The target is a bacterial protein containing a GIY-YIG domain, a compact fold found in many nucleases. The site bound here spans a strand, two helices and nearby loops, and the binder is an antibody Fv with a heavy and a light chain.

Target sequence: MQAYVYIMASAPYGTLYTGVTTNLKQRVWQHKSKIDLSCFTARYEVLNLVYYETSQSIQSAIKREKQLKRWRRRWKIELIEKMNLDWRDLYSSI

Starting Fv: VH: QVQLVESGGNVVQPGRSLRLSCTASGFTFSDHFMHWVRQAPDKGLEWVAIIYLGETNKFYADSVKGRFTISRDNSKDTLYLQMNSLRAEDTAVYYCAKENFGGESSYALDVWGQGTTVTVSS VL: DIQMTQSPSTLSASVGDRVTITCRASQSIRNYLAWYQQKPGKAPKLLIYKASNLQSGVPSRFSGSGSGTEFTLTISGLQPDDFATYYCQQSGLKDTFGQGTKVEIK

A model of the two together, with the target as the first chain:
Amino acid sequence: MQAYVYIMASAPYGTLYTGVTTNLKQRVWQHKSKIDLSCFTARYEVLNLVYYETSQSIQSAIKREKQLKRWRRRWKIELIEKMNLDWRDLYSSI
Amino acid sequence: QVQLVESGGNVVQPGRSLRLSCTASGFTFSDHFMHWVRQAPDKGLEWVAIIYLGETNKFYADSVKGRFTISRDNSKDTLYLQMNSLRAEDTAVYYCAKENFGGESSYALDVWGQGTTVTVSS
Amino acid sequence: DIQMTQSPSTLSASVGDRVTITCRASQSIRNYLAWYQQKPGKAPKLLIYKASNLQSGVPSRFSGSGSGTEFTLTISGLQPDDFATYYCQQSGLKDTFGQGTKVEIK
Repeated sequence: MQAYVYIMASAPYGTLYTGVTTNLKQRVWQHKSKIDLSCFTARYEVLNLVYYETSQSIQSAIKREKQLKRWRRRWKIELIEKMNLDWRDLYSSI
Repeated sequence: QVQLVESGGNVVQPGRSLRLSCTASGFTFSDHFMHWVRQAPDKGLEWVAIIYLGETNKFYADSVKGRFTISRDNSKDTLYLQMNSLRAEDTAVYYCAKENFGGESSYALDVWGQGTTVTVSS
Repeated sequence: DIQMTQSPSTLSASVGDRVTITCRASQSIRNYLAWYQQKPGKAPKLLIYKASNLQSGVPSRFSGSGSGTEFTLTISGLQPDDFATYYCQQSGLKDTFGQGTKVEIK
């Protein structure tokens, strides 16, 4: 089963949020729509999809997400800029 | 010891297909982006393709798009390149290479294989 | 797509010389540039990553500088082992190599 590890941002070099899902488009839509006003991304306006990866299994994706959450902020920024140098919102491309 | 070993290079006629393999050892293959890079005789390096950790993040050079498919099997620590509709201009040594993030040598191909030779001629 | 233009294409030098190779990107790539050395019949070897960071095991006579669109590789005190072809690479979404610079004995 395909799973996704993704990073949301409030702006270039702004606040970052790392997540995991089996349905990337739906999950990002949920963040943008602020369905849960108490969640981190709604509270801090972290609404732009700036990076994503696929995994072959949800278990691998969870492991990868935990890895990324422990990374230095600089390393996450470098990873984002590999895919997305200009920090564009990738939502329209998925 | 970190190692990449390519195989599957051959001499083939134009229009035929060939599949290259690259076997990895000495590192956690599933944690790394993998690349194919080629070099025609007496020419420079040409990037061919990248695959992220999963199967849907794949990107290709324009010269091979639609003809080549990069893939990986993380359970076998193996990278693949399926080359269809081969042309004389695809004649090259093909290297696999790894890219590391979350460490010192990010944005670089820090380990390369020795290459496998593909010759496309009539 | 980003194009990488490397100069010169060929450079003749003597042991002990200071050699400078330049690489120009068609648009800003910040510091996301690597340098490689390649000898005939061998795979490329990483020298410099992220424009200026020396890869482990690479002699300190190699150095890199630049950011944005202009980058240089400098070899201070050229040695016999340094006669090779050098490539720059931008490592964005679609990687791109420069065309190479062959450093030859004068």

Residues are numbered sequentially along each chain, not by an antibody convention. Binder residues are labelled heavy or light, and the rest belong to the target. Each design is compared with the template, the best design so far, which is initially the starting Fv. All structures and changes in binding are computed; none is measured.

The first design is heavy Phe33Val, in CDR-H1, where the phenylalanine rests against target Leu79. The predicted effect on affinity is strongly detrimental. The Fv can no longer be placed reliably on the target, so new contacts cannot be assigned. A short, branched valine probably cannot fill the space the ring occupies beside the helix.

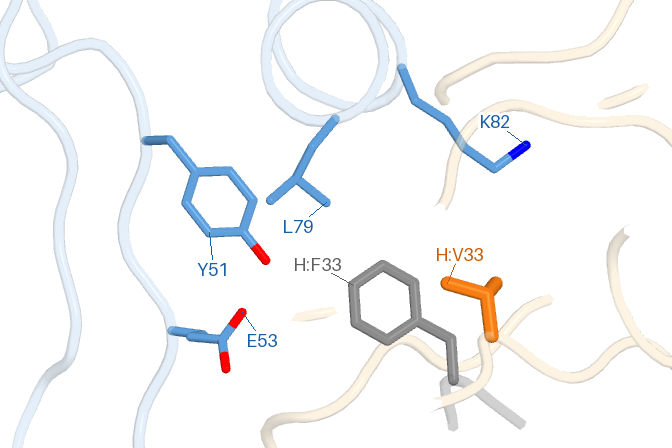
Heavy Phe33Val near target Tyr51, Glu53, Leu79 and Lys82, with the old side chain gray, the new one orange and target residues blue. Each close-up shows one of several predicted models, with close polar atoms joined by dashes; a bond that most other predictions lack is treated as absent in the text.

The second design joins heavy Gly102Leu to light Arg30Phe/Lys50Arg. Heavy Gly102 grazes Trp71 and Trp75. Light Arg30 lies against Leu85 and hydrogen-bonds to its backbone, while light Lys50 forms a salt bridge with Glu78, close to the like charge of Arg74. The change is predicted to hurt binding badly, and no dependable binding mode emerges. Crowding at the glycine and loss of the arginine's hydrogen bond are plausible causes, but the edits cannot be separated.

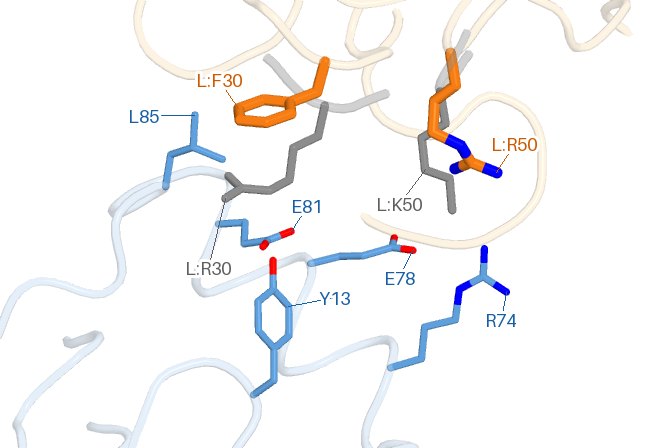
Light Arg30Phe/Lys50Arg with target Tyr13, Arg74, Glu78, Glu81 and Leu85.

Light Leu93, in CDR-L3, makes a backbone-to-backbone hydrogen bond with Lys82. If we introduce light Leu93Ile, we expect binding to hold about steady. The isoleucine only brushes Lys82 and Met83, and the hydrogen bond is no longer seen, which suggests that it contributes little. The template keeps leucine.

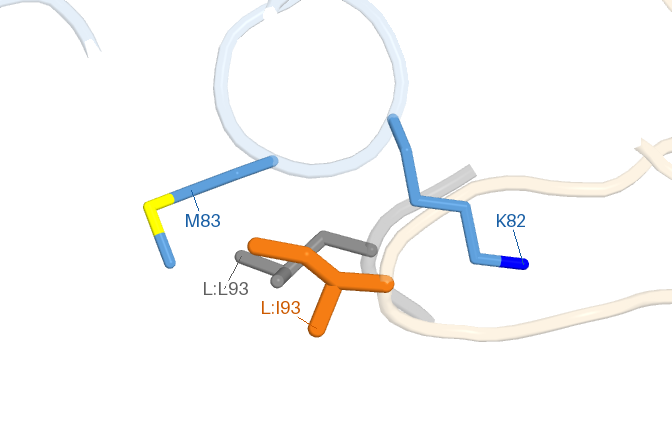
Light Leu93Ile beside target Lys82 and Met83.

Heavy Asn57, in CDR-H2, hydrogen-bonds to both the backbone and the side chain of Thr54 on the target strand. If heavy Asn57Val is introduced, the computed verdict is severe impairment. The position of the Fv becomes uncertain. Valine is similar in size but has no side-chain donor or acceptor, so the likely cause is the loss of polar pairing with the strand.

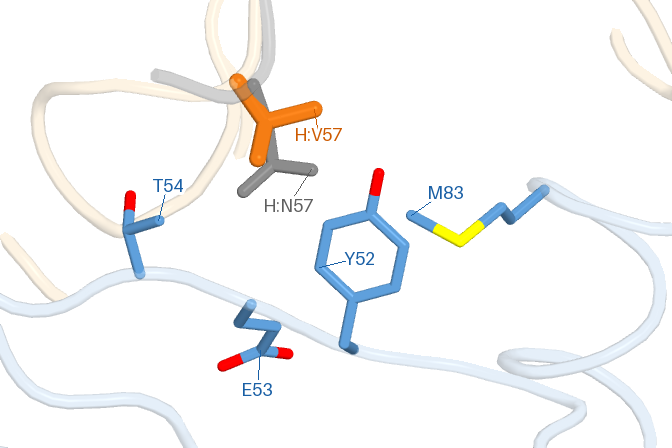
Heavy Asn57Val, overlaid on the template's pose, with target Tyr52, Glu53, Thr54 and Met83.

Next, heavy Gly54Ala accompanies light Leu93Glu/Asp95Glu. Heavy Gly54 shares a backbone hydrogen bond with target Thr54, light Leu93 shares one with Lys82, and light Asp95 forms a salt bridge with that lysine. Carrying these edits, the binder forms a far weaker predicted interaction than the template does. No well-defined complex results, and no single edit can be blamed. Evidently, placing more acid near a lysine does not guarantee a gain.

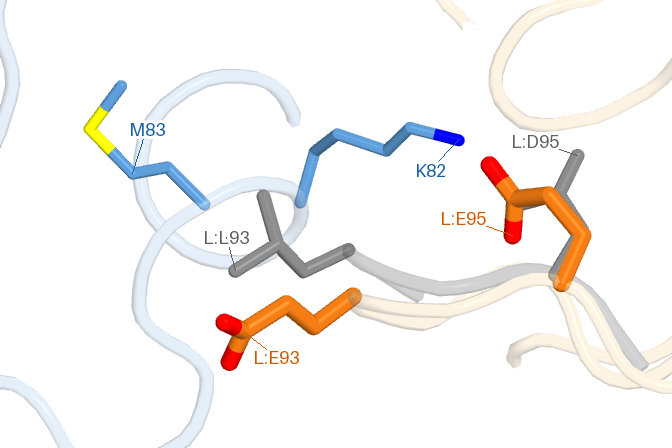
Light Leu93Glu/Asp95Glu, overlaid on the template's pose, with target Lys82 and Met83.

The sixth design is heavy Tyr52Trp/Gly54Phe/Phe101Ile. Heavy Tyr52 contacts Tyr51 and Met83, heavy Gly54 has its backbone bond to Thr54, and heavy Phe101, in CDR-H3, touches Trp71, Glu78, Leu79 and Lys82. This variant is predicted to bind more tightly, and it becomes the template.

The tryptophan keeps the tyrosine's partners and also reaches Glu53 and Lys82. The new phenylalanine gives up the backbone bond but spreads over Glu53, Thr54, Ser55, Ser60 and Arg64, while the isoleucine retains only Trp71. Elsewhere, heavy Phe33 gains contact with Lys82, and light Asp95 loses its salt bridge. Broader aromatic cover of the strand and neighbouring helix may outweigh the losses, although the credit belongs to the edits as a group.

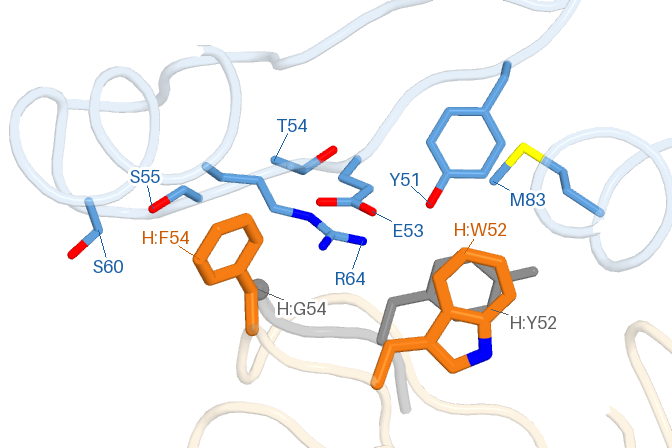
Heavy Tyr52Trp/Gly54Phe with target Tyr51, Glu53, Thr54, Ser55, Ser60, Arg64 and Met83.

Heavy Thr56Ser removes a methyl group from a residue that touches Thr54 and Gln56 and hydrogen-bonds to the Thr54 backbone. Little effect on affinity is expected. Serine keeps only the packing against Thr54, and heavy Glu104 and Ser106 lose their links to Arg74 and Glu78. These interactions seem to add little, perhaps because water competes for them. Threonine stays in the template.

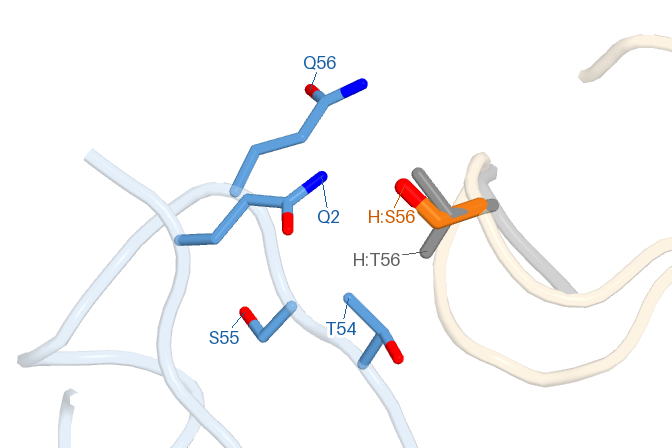
Heavy Thr56Ser with target Gln2, Thr54, Ser55 and Gln56.

Light Ser91Asp alters a CDR-L3 residue that hydrogen-bonds to Lys82. The change is predicted to help binding and is carried forward. Aspartate turns the contact into a salt bridge, so the lysine again has an acidic partner on the light chain. A short carboxylate placed where the serine already reached the lysine probably explains the gain, which comes despite the loss of the heavy Glu104 and Ser106 links.

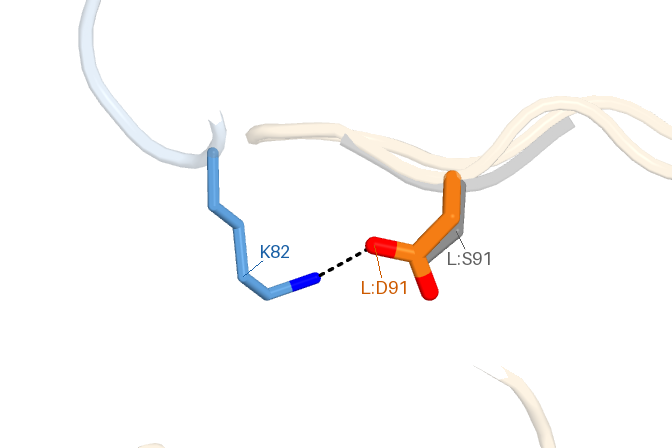
Light Ser91Asp beside target Lys82.

Consider now heavy Trp52Tyr/Tyr107Asp/Ala108Gly. Heavy Trp52 lies against Tyr51, Lys82 and Met83. Heavy Tyr107 covers Glu78 and Lys82 and hydrogen-bonds to the Leu79 backbone, while heavy Ala108 has no lasting target contact. With these edits we expect much looser binding. The complex has no trustworthy arrangement. Since the starting Fv accommodates tyrosine at heavy 52, suspicion falls on replacing the heavy 107 ring with an acid next to Glu78, though added loop flexibility from the glycine could also matter.

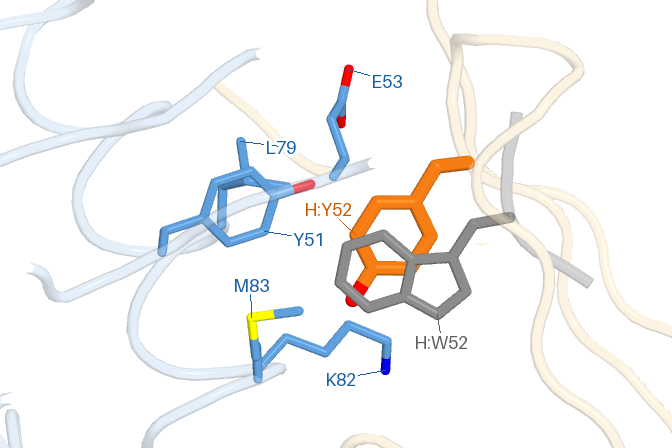
Heavy Trp52Tyr with target Tyr51, Glu53, Leu79, Lys82 and Met83.

Heavy Phe33Tyr adds a hydroxyl to the ring that now contacts Leu79 and Lys82. The computed verdict is improvement, and this design becomes the template. Tyrosine keeps the Lys82 contact but leaves Leu79, and shows no hydrogen bond of its own to the target. Nearby, heavy Thr56 and Asn57 gain hydrogen bonds to Thr54, and heavy Trp52 shifts from Lys82 to Glu53. The benefit may therefore be indirect, through better seating of CDR-H2. Taken with the valine result, this suggests that the position needs a large ring.

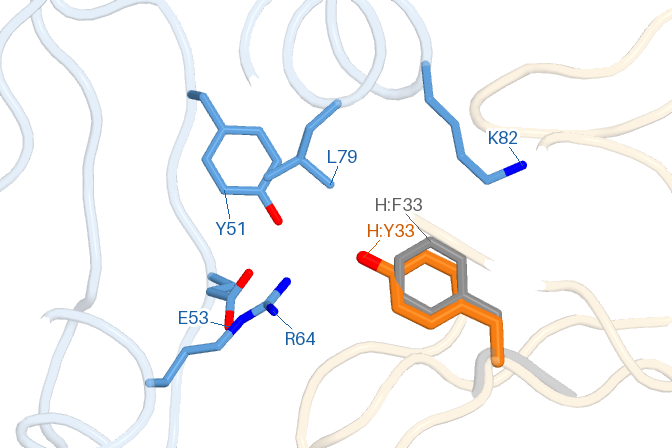
Heavy Phe33Tyr with target Tyr51, Glu53, Arg64, Leu79 and Lys82.

The next design combines heavy Asn57His/Gly102Phe with light Tyr32Asp. Heavy Asn57 touches Glu53 and bonds to Thr54, and heavy Gly102 skims Trp71 and Trp75. Light Tyr32 lies across Glu78, Glu81 and Leu85, hydrogen-bonding to Glu81. Carrying these edits, the binder is modelled to interact far more weakly than the template, with no reliable placement. Each edit could contribute: histidine alters the hydrogen-bond geometry, phenylalanine demands room, and aspartate faces target glutamates.

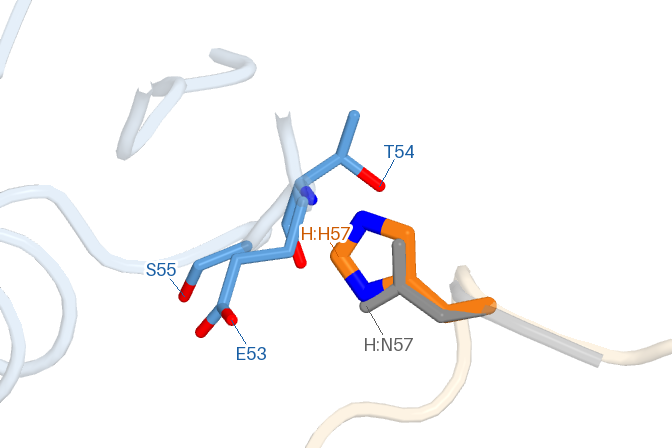
Heavy Asn57His, overlaid on the template's pose, with target Glu53, Thr54 and Ser55.

Heavy Gly102Ala adds just a methyl group where CDR-H3 passes Trp71 and Trp75. This variant is predicted to bind much less tightly than the template. Alanine does settle against Trp71, but heavy Ile101 loses Lys82, heavy Glu104 loses its salt bridge to Arg74, and light Tyr32 loses Glu78. The loop probably depends on glycine's small size or backbone freedom, which would also fit the results of the designs carrying leucine and phenylalanine here.

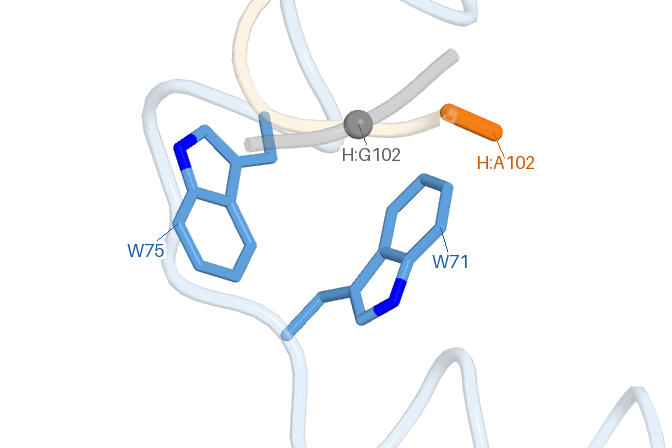
Heavy Gly102Ala beside target Trp71 and Trp75.

Heavy Ile50Leu/Gly103Leu is next paired with light Asp91Thr. Heavy Ile50 lightly touches Lys82, heavy Gly103 grazes Trp75 and Glu78, and light Asp91 holds its salt bridge to Lys82. The predicted effect on affinity is strongly detrimental. Heavy Leu50 has no persistent contact, heavy Leu103 gains nothing, and light Thr91 offers Lys82 only a backbone hydrogen bond. Losing the charge pair is a likely contributor, given the earlier serine comparison, but the leucines may share the cost.

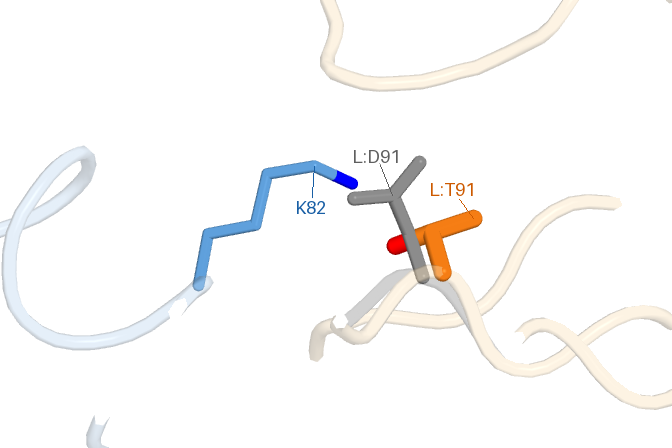
Light Asp91Thr beside target Lys82.

Light Arg30Lys exchanges one base for another in CDR-L1. In the present template, the arginine forms a salt bridge with Glu81, hydrogen-bonds to Tyr13 and the Leu85 backbone, and lies along Leu85. The change is predicted to be roughly neutral for binding. Lysine reproduces all these contacts, so a long chain with a positive tip appears sufficient. The template retains arginine.

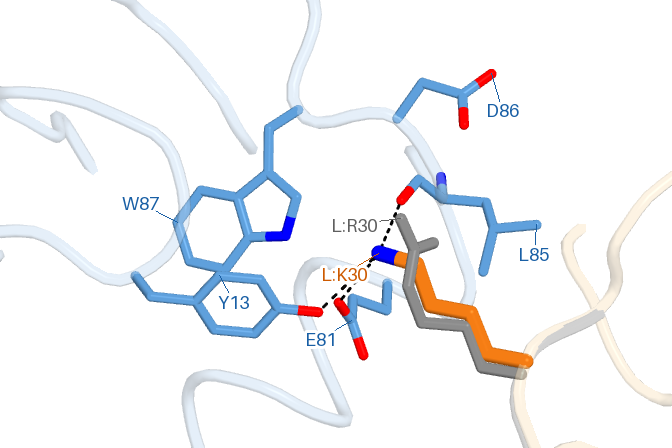
Light Arg30Lys with target Tyr13, Glu81, Leu85, Asp86 and Trp87.

Light Arg30Tyr places a neutral ring among the same partners, Tyr13, Glu81 and Leu85. If we introduce it, we expect looser binding. Tyrosine leans on Glu81 and Leu85 and keeps the backbone hydrogen bond, but the salt bridge and the bond to Tyr13 disappear. Set beside the lysine result, this points to a need for positive charge that packing alone does not meet.

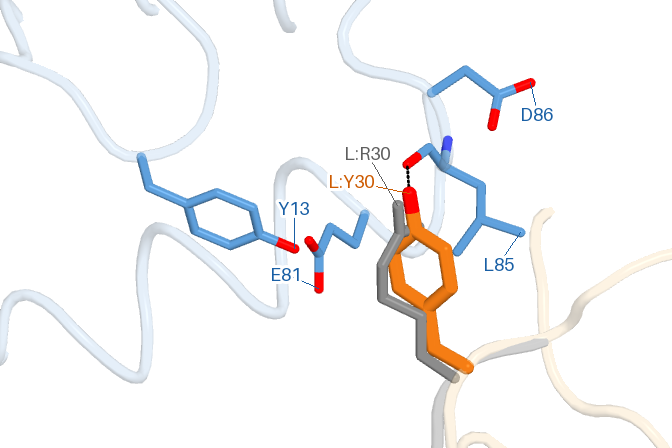
Light Arg30Tyr with target Tyr13, Glu81, Leu85 and Asp86.

Another design unites heavy Phe54Leu/Tyr107Leu with light Arg30Lys. Heavy Phe54 covers Thr54, Ser55, Ser60 and Arg64, heavy Tyr107 engages Glu78, Leu79 and Lys82, and light Arg30 links Tyr13, Glu81 and Leu85. The computed verdict is severe impairment. The Fv shifts on the target: heavy Leu54 reaches only Ser55, heavy Leu107 only Lys82, and light Lys30 loses Leu85. Because the lysine is tolerated alone, removal of one or both rings is the likelier cause.

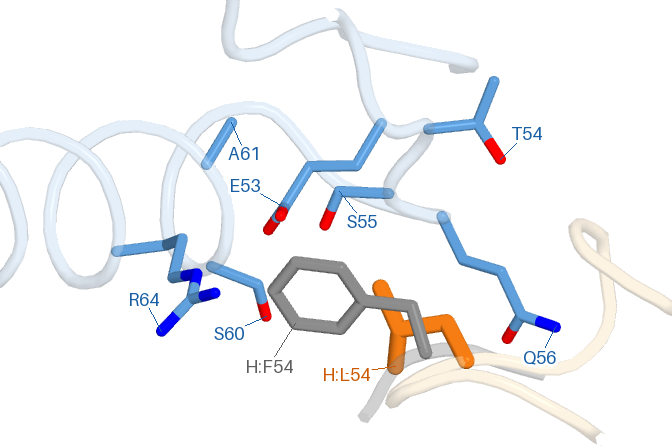
Heavy Phe54Leu with target Glu53, Thr54, Ser55, Gln56, Ser60, Ala61 and Arg64.

Heavy Phe54Ala/Gly103Arg is combined with light Tyr32Phe. Heavy Phe54 spans the strand and adjacent helix, heavy Gly103 sits near Trp75 and Glu78, and light Tyr32 rests on Glu78, Glu81 and Leu85 with a hydrogen bond to Glu81. Carrying these edits, the binder forms a far weaker predicted interaction than the template does, and its orientation is unresolved. The design removes a ring, enlarges a glycine and deletes a hydroxyl, and any of these could be responsible.

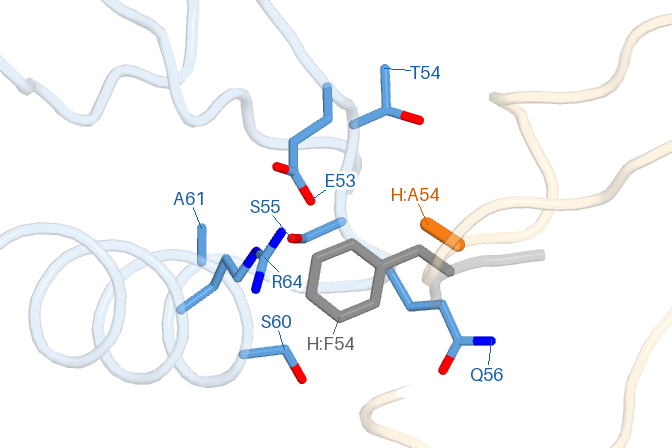
Heavy Phe54Ala with target Glu53, Thr54, Ser55, Gln56, Ser60, Ala61 and Arg64.

The best design overall is therefore the tenth, which carries heavy Phe33Tyr/Tyr52Trp/Gly54Phe/Phe101Ile and light Ser91Asp. It is predicted to bind far better than the starting Fv, and its interface is modelled with confidence.

Final Fv: VH: QVQLVESGGNVVQPGRSLRLSCTASGFTFSDHYMHWVRQAPDKGLEWVAIIWLFETNKFYADSVKGRFTISRDNSKDTLYLQMNSLRAEDTAVYYCAKENIGGESSYALDVWGQGTTVTVSS VL: DIQMTQSPSTLSASVGDRVTITCRASQSIRNYLAWYQQKPGKAPKLLIYKASNLQSGVPSRFSGSGSGTEFTLTISGLQPDDFATYYCQQDGLKDTFGQGTKVEIK

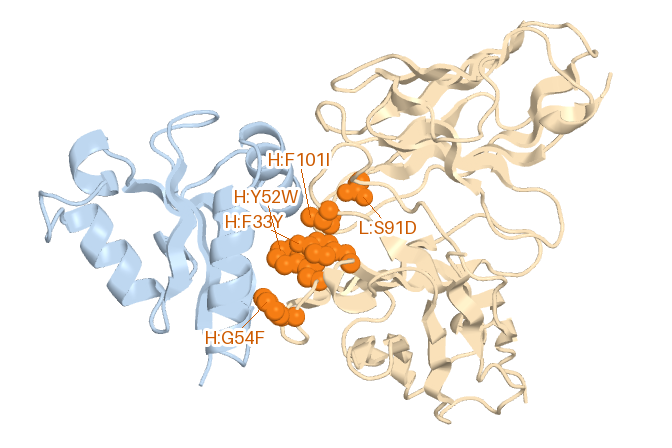
The whole final complex, with the target pale blue, the binder pale orange and side chains that differ from the start as orange spheres.

The predictions favor a binder that surrounds target Lys82. Light Asp91 and heavy Glu99 supply negative charge, the backbone of light Gly92 and Leu93 supplies hydrogen bonds, and heavy Tyr33, Ile101 and Tyr107 pack around it. The acidic part of the same helix calls for positive partners: arginine or lysine at light 30 for Glu81, and light Lys50 for Glu78, with light Tyr32 lying across both. Along the strand, the predictions favor the polar amide of heavy Asn57 against Thr54, together with large rings at heavy 52 and 54, although those rings are supported only by combined edits.

Heavy Thr56 and light Leu93 tolerate close substitutes. The edits to avoid are shrinking the ring at heavy 33, making heavy 57 nonpolar, adding even a methyl group to heavy Gly102, and removing the charge at light 30 or 91. Less certainly, the predictions also discourage enlarging heavy Gly103 or replacing the tyrosines at heavy 107 and light 32.